Engineer: How does an antibody grip a site where acidic and amide side chains surround a small hydrophobic patch? The target is an acyl carrier protein from Actinomycetes.

Target: MTTDQSVEQGSRAAIERELLSFLEQRLRTSVAPDRDLFAEGLITSLFAMELVVQLEQTFDVSIVGPDLKMDSFRSVNAMADLVHRLQRAAPTDGA

Starting Fv: VH: QVQLLESGGGLVQPGGSLRLSCAASGFTLNYFAISWVRQAPGKGLEWVSGISGGSDSTYYADSVKGRFTISRDNSKNTLYLQMNSLRAEDTAVYYCARALRLRPNAVEFGYWGQGTLVTVSS VL: QSVLTQPPSASGTPGQRVTISCSGSSSNIGAGDVSWYQQLPGTAPKLLIYKNNRRPSGVPDRFSGSKSGTSASLAISGLQSEDEADYYCSASLSGTVAVVFGGGTKLTVL

Analyst: All structures and binding changes here are computed, with no confirmation by measurement. Numbering is sequential along each chain; H: and L: mark the antibody's heavy and light chains, and unprefixed residues are the target's.

Initially, H:Arg101, H:Arg103 and L:Lys51 form salt bridges with Asp60. H:Thr28 hydrogen-bonds to Glu18, against which H:Tyr31 and H:Phe32 rest, while H:Leu102 reaches Phe59. Each mutant is built on and compared with the template, the best design so far.

Engineer: Briefly, what does H:S55M + H:L100R + H:R101N + L:S57E do to binding?

Analyst: A steep predicted decline. It removes H:Arg101's salt bridge to Asp60 and replaces H:Leu100 and L:Ser57, both touching Gln57. No reliable pose emerges, and the mutations cannot be judged separately.

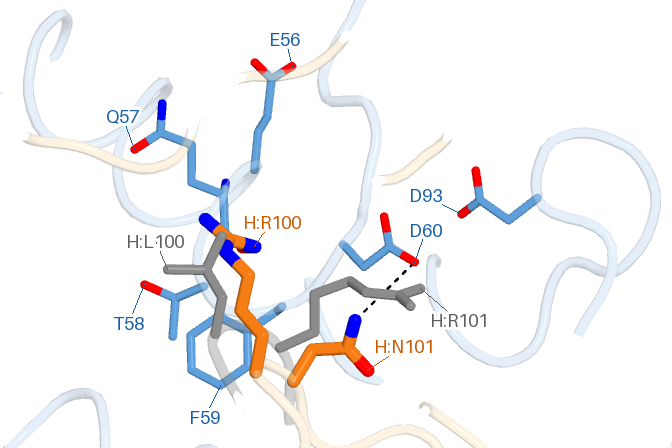
H:R101N and H:L100R near Gln57 and Asp60, with old side chains gray, new ones orange and target residues blue. Each close-up shows one of several predicted models, with close polar atoms joined by dashes; only those that persist from model to model count as bonds in the text.

Engineer: With L:K51S, is binding tightened or loosened?

Analyst: Greatly loosened, by prediction. Serine is short and neutral, so losing lysine's salt bridge to Asp60 is the likely cause.

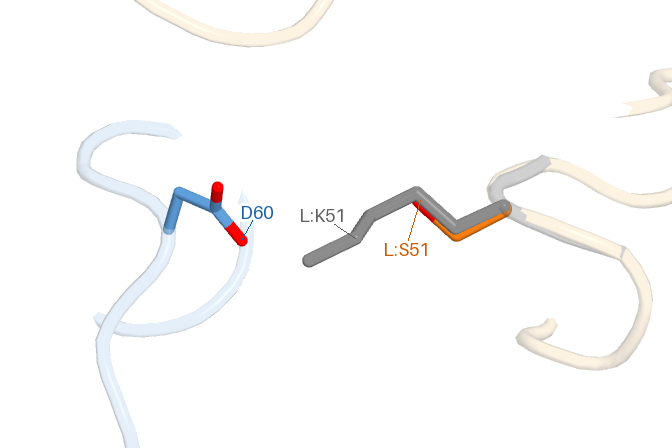
L:K51S overlaid on the template's pose beside Asp60.

Engineer: How does H:G54T + L:P56Q affect the bound state?

Analyst: The modelled complex is strongly destabilised. H:Gly54 makes a backbone hydrogen bond with Ser6, perhaps in a conformation threonine disfavours. Replacing L:Pro56, which grazes Gln57, could also matter.

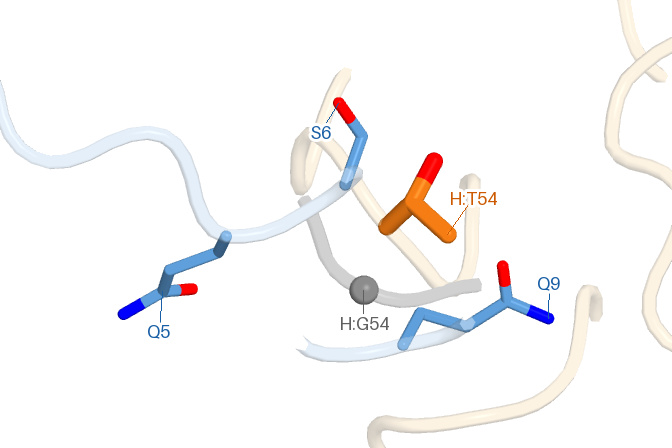
H:G54T overlaid on the template's pose near Gln5, Ser6 and Gln9.

Engineer: Is binding diminished with H:G26T + H:Y111L?

Analyst: Yes, severely, in the prediction. H:Gly26 only brushes Ser21 and Gln25, and H:Tyr111 hardly reaches Gln57, so the contacts do not explain it.

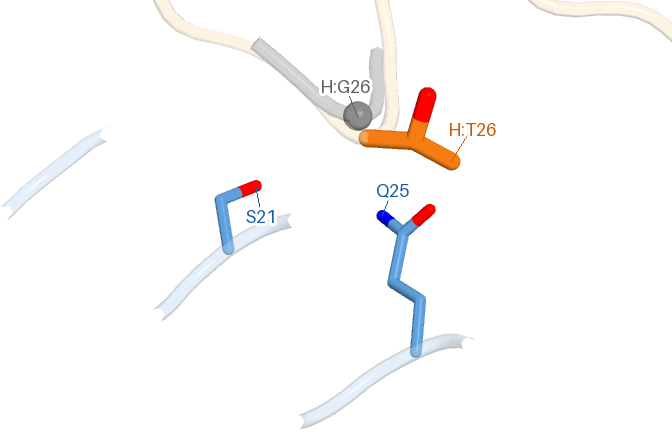
H:G26T overlaid on the template's pose near Ser21 and Gln25.

Engineer: Sum up H:G26N + H:Y31W + H:F32W + H:L100I.

Analyst: A computed decline. The template's rings at H:31 and H:32 already lie against Glu18, and tryptophans may crowd that helix. With an uncertain pose and other mutations present, this is tentative.

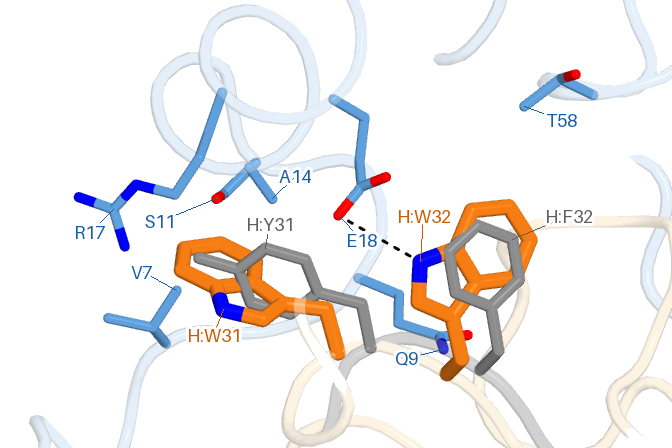
H:Y31W and H:F32W near Ala14, Arg17, Glu18 and Thr58.

Engineer: Does H:L100N + L:R54H tighten or loosen binding?

Analyst: It is expected to loosen it greatly. The leucine against Gln57 turns polar, and an arginine at the fringe of Asp60 becomes mostly neutral. Either could be responsible.

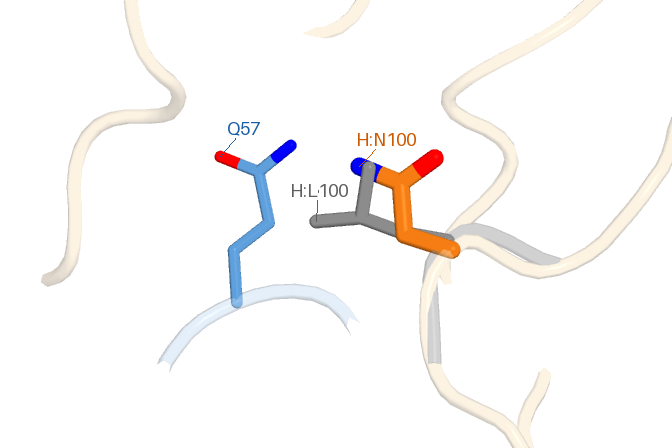
H:L100N overlaid on the template's pose beside Gln57.

Engineer: What happens to the bound state with H:G26H + H:L100S + H:R101L + H:L102M?

Analyst: It is predicted to be heavily destabilised. H:Leu101 cannot form a salt bridge with Asp60, and H:Ser100 offers Gln57 less surface. Both are plausible costs, though no dependable pose supports either.

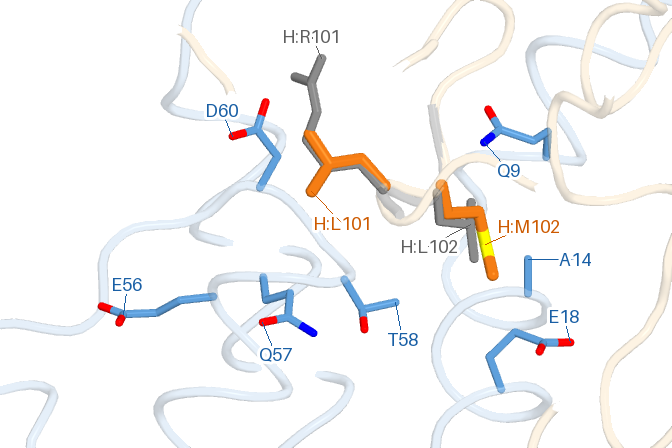
H:L102M and H:R101L overlaid on the template's pose near Ala14, Thr58 and Asp60.

Engineer: Does H:G26Y diminish binding?

Analyst: No; predicted binding is enhanced. Where glycine offers almost no surface, tyrosine lies against Gln25, and a flat ring plausibly suits that planar amide. H:Tyr31 also gains contact with Val7. This mutant becomes the template.

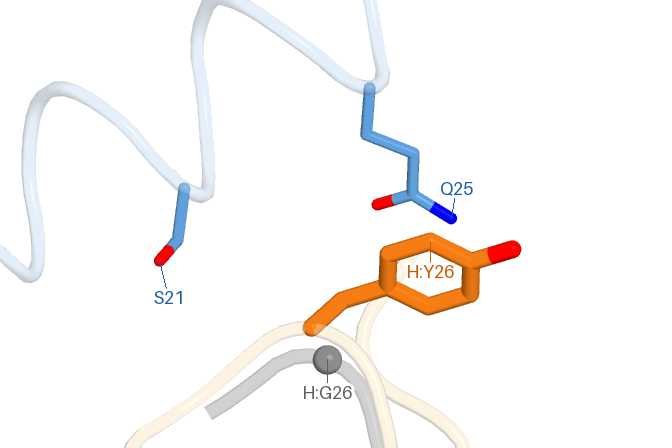
H:G26Y beside Ser21 and Gln25.

Engineer: In short, what follows from H:Y26R + H:Y31W?

Analyst: A large modelled decline. The ring against Gln25 goes, while the ring against Ala14, Arg17 and Glu18 grows. Lost packing, crowding or both may account for it.

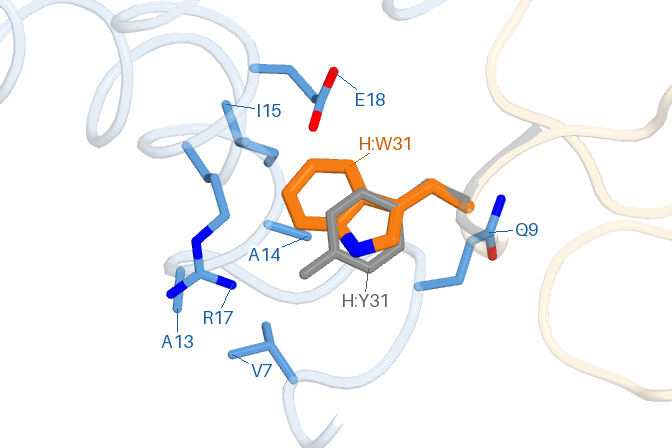
H:Y31W overlaid on the template's pose near Ala14, Arg17 and Glu18.

Engineer: Is binding tighter or looser with H:F27Y?

Analyst: Looser, by the look of the prediction. The ring skims Arg17 instead of Glu18, and the pose shifts. H:Leu102 gains Ala14, but H:Thr28 loses its hydrogen bonds to Glu18 and H:Tyr31 leaves Val7. An added hydroxyl apparently disturbs the neighbours' contacts.

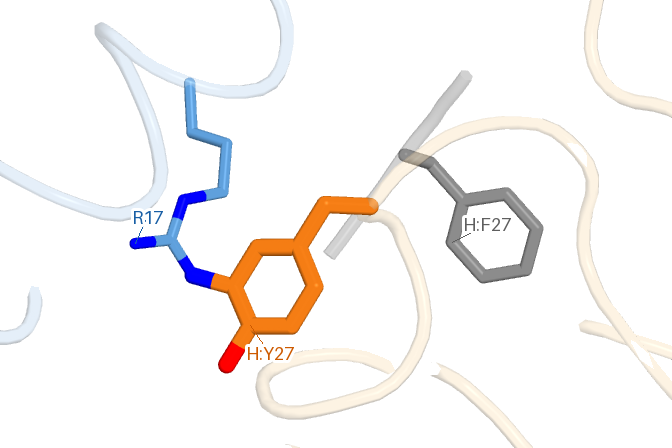
H:F27Y near Arg17, with the template overlaid on the new pose.

Engineer: How would you characterise the bound state with H:Y31N + H:L102M?

Analyst: Stabilised, as modelled. H:Asn31 trades tyrosine's broad packing and backbone bond to Gln9 for a hydrogen bond to Glu18. H:Met102 leaves Gln9 and Glu18 for Ala14 and Ile15, retaining Phe59 and the backbone bond with Thr58. An amide suits a carboxylate and flexible methionine suits a hydrophobic patch, so either may help. Both enter the template.

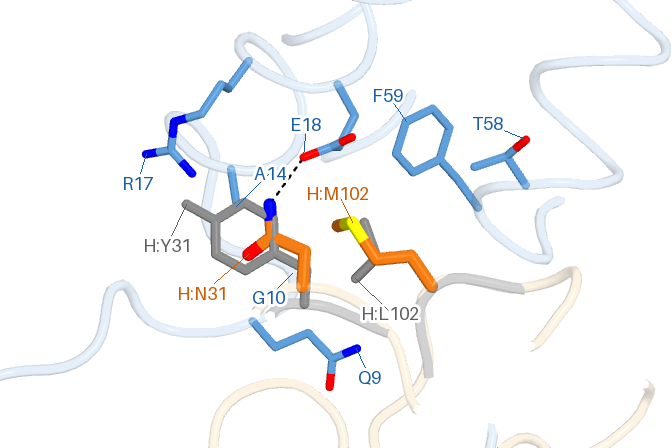
H:L102M and H:Y31N near Ala14, Glu18, Thr58 and Phe59.

Engineer: Is binding diminished by H:G53T + H:L100Y?

Analyst: Yes, predicted binding falls sharply. Both add bulk, at the edge of Gln9 and against Gln57 respectively, but the mutant cannot be placed reliably enough to identify a clash.

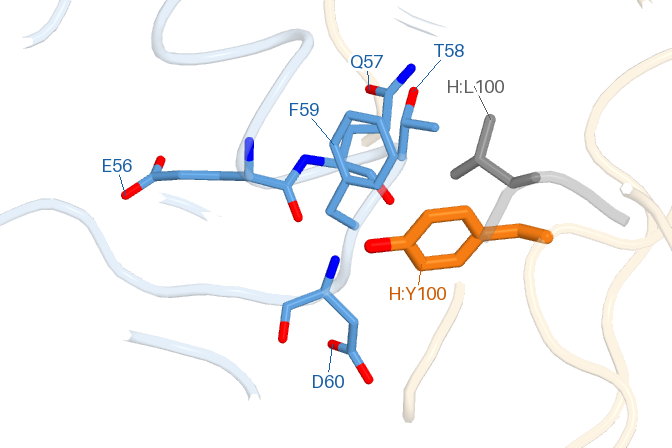
H:L100Y overlaid on the template's pose near Gln57 and Thr58.

Engineer: Describe the binding consequence of H:P104R briefly.

Analyst: Essentially none predicted. Proline's contact with Gln9 disappears and arginine finds no lasting partner, suggesting that contact contributes little. The template keeps proline.

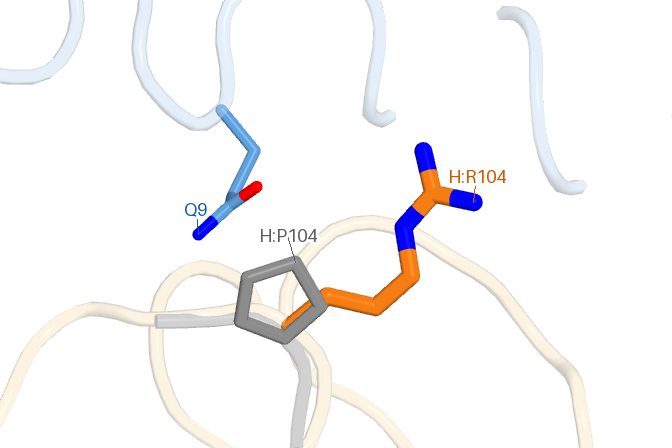
H:P104R beside Gln9.

Engineer: With H:L100Y alone, is binding tightened or loosened?

Analyst: Much loosened, as computed, so this mutation is damaging even without H:G53T. The space leucine occupies against Gln57 probably accommodates a long, rigid ring poorly.

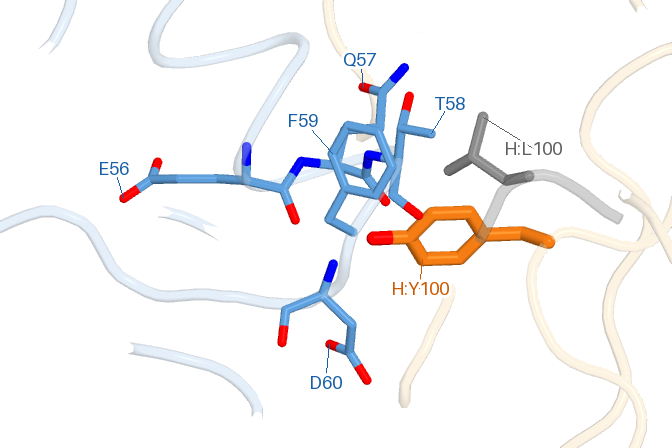
H:L100Y overlaid on the template's pose along Glu56 to Asp60.

Engineer: What does the reversion H:Y26G do to the bound state?

Analyst: It destabilises the predicted complex. Glycine's backbone bonds to Ser21, but the packing against Gln25 goes, as does H:Asn31's against Glu18. Tyrosine's contribution seems to outweigh that new bond, and it stays.

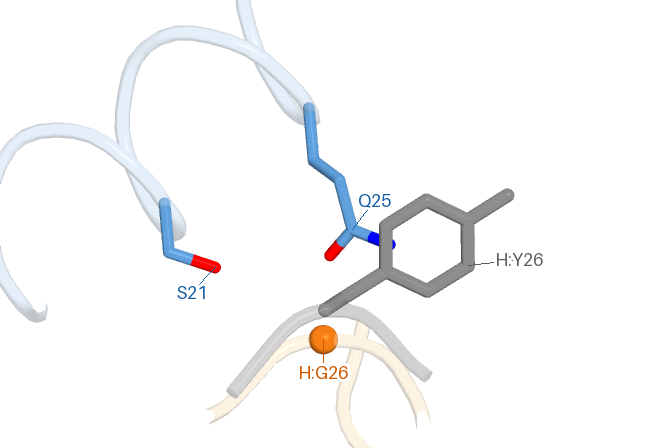
H:Y26G beside Ser21 and Gln25.

Engineer: Does H:F27P + H:T28S + H:R101D + L:S57T diminish binding?

Analyst: Yes, a large loss is predicted. H:Asp101 replaces the salt bridge to Asp60 with likely repulsion, and proline could distort the loop holding Glu18. Their shares cannot be separated.

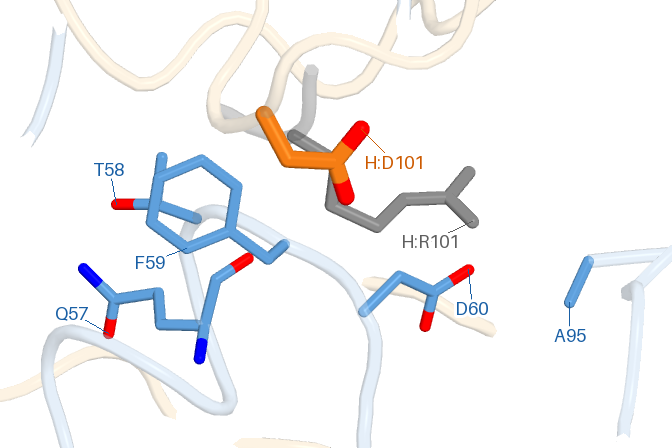
H:R101D overlaid on the template's pose near Gln57 and Asp60.

Engineer: What is the short verdict on H:G53L + H:P104R + L:R55G + L:S57Q?

Analyst: Predicted improvement. H:Arg104 now rests against Val7 and Glu8, bonding backbone to backbone with Glu8. L:Gln57 keeps the backbone bond to the target's Gln57 and reaches Val53. Elsewhere, H:Asn31 gains Ala14, and H:Met102 gains Gly10 and Glu18. Neither H:Leu53 nor L:Gly55 touches the target consistently. Since H:P104R alone changes little, the gain appears to need at least one companion mutation. The whole set joins the template.

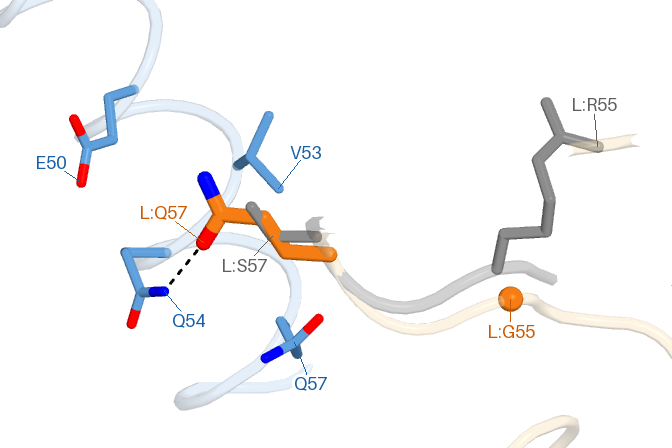
L:S57Q and L:R55G with Glu50, Val53, Gln54 and Gln57.

Engineer: Does H:N30S tighten or loosen binding?

Analyst: Seemingly neither, in the prediction. Neither asparagine nor serine engages the target steadily there, and the template is unchanged.

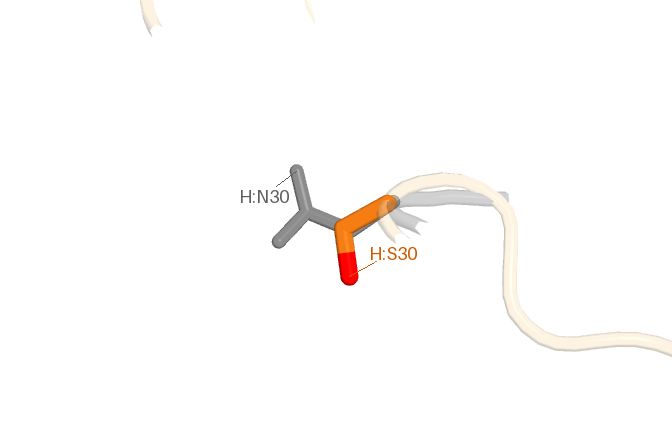
H:N30S, with no target residue close enough to draw.

Engineer: Which design comes out best overall?

Analyst: The one carrying H:G26Y + H:Y31N + H:G53L + H:L102M + H:P104R + L:R55G + L:S57Q. It is predicted to bind far better than the start, with a confidently modelled interface.

Final Fv: VH: QVQLLESGGGLVQPGGSLRLSCAASYFTLNNFAISWVRQAPGKGLEWVSGISLGSDSTYYADSVKGRFTISRDNSKNTLYLQMNSLRAEDTAVYYCARALRMRRNAVEFGYWGQGTLVTVSS VL: QSVLTQPPSASGTPGQRVTISCSGSSSNIGAGDVSWYQQLPGTAPKLLIYKNNRGPQGVPDRFSGSKSGTSASLAISGLQSEDEADYYCSASLSGTVAVVFGGGTKLTVL

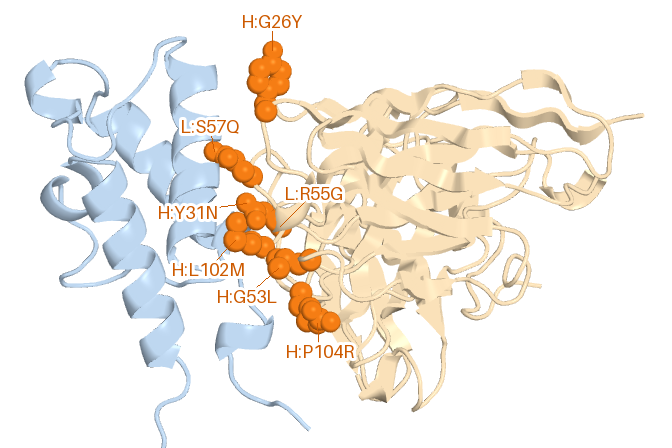
The whole final complex, target pale blue and binder pale orange, with side chains that differ from the start as orange spheres.

Engineer: So what does this target want from a binder?

Analyst: The predictions favour positive charge around Asp60, supplied by H:Arg101, H:Arg103, L:Lys51 and L:Arg54, with the most direct evidence for the lysine. At Glu18 they favour small hydrogen-bonding side chains, H:Thr28 and H:Asn31, beside the ring of H:Phe32. A flexible hydrophobic residue, H:Met102, covers Ala14, Ile15 and Phe59 while its backbone bonds to Thr58. Tyrosine at H:26 suits Gln25, and leucine at H:100 suits Gln57. The long side chains of H:Arg104 and L:Gln57 extend the edges, though they are supported only in combination.

The predictions argue against removing positive charge near Asp60, placing tyrosine at H:100 or H:27, and stripping the ring from H:26. Tryptophan at H:31, threonine at H:54 and other replacements for H:Leu100 also look risky, although each appears only alongside other mutations.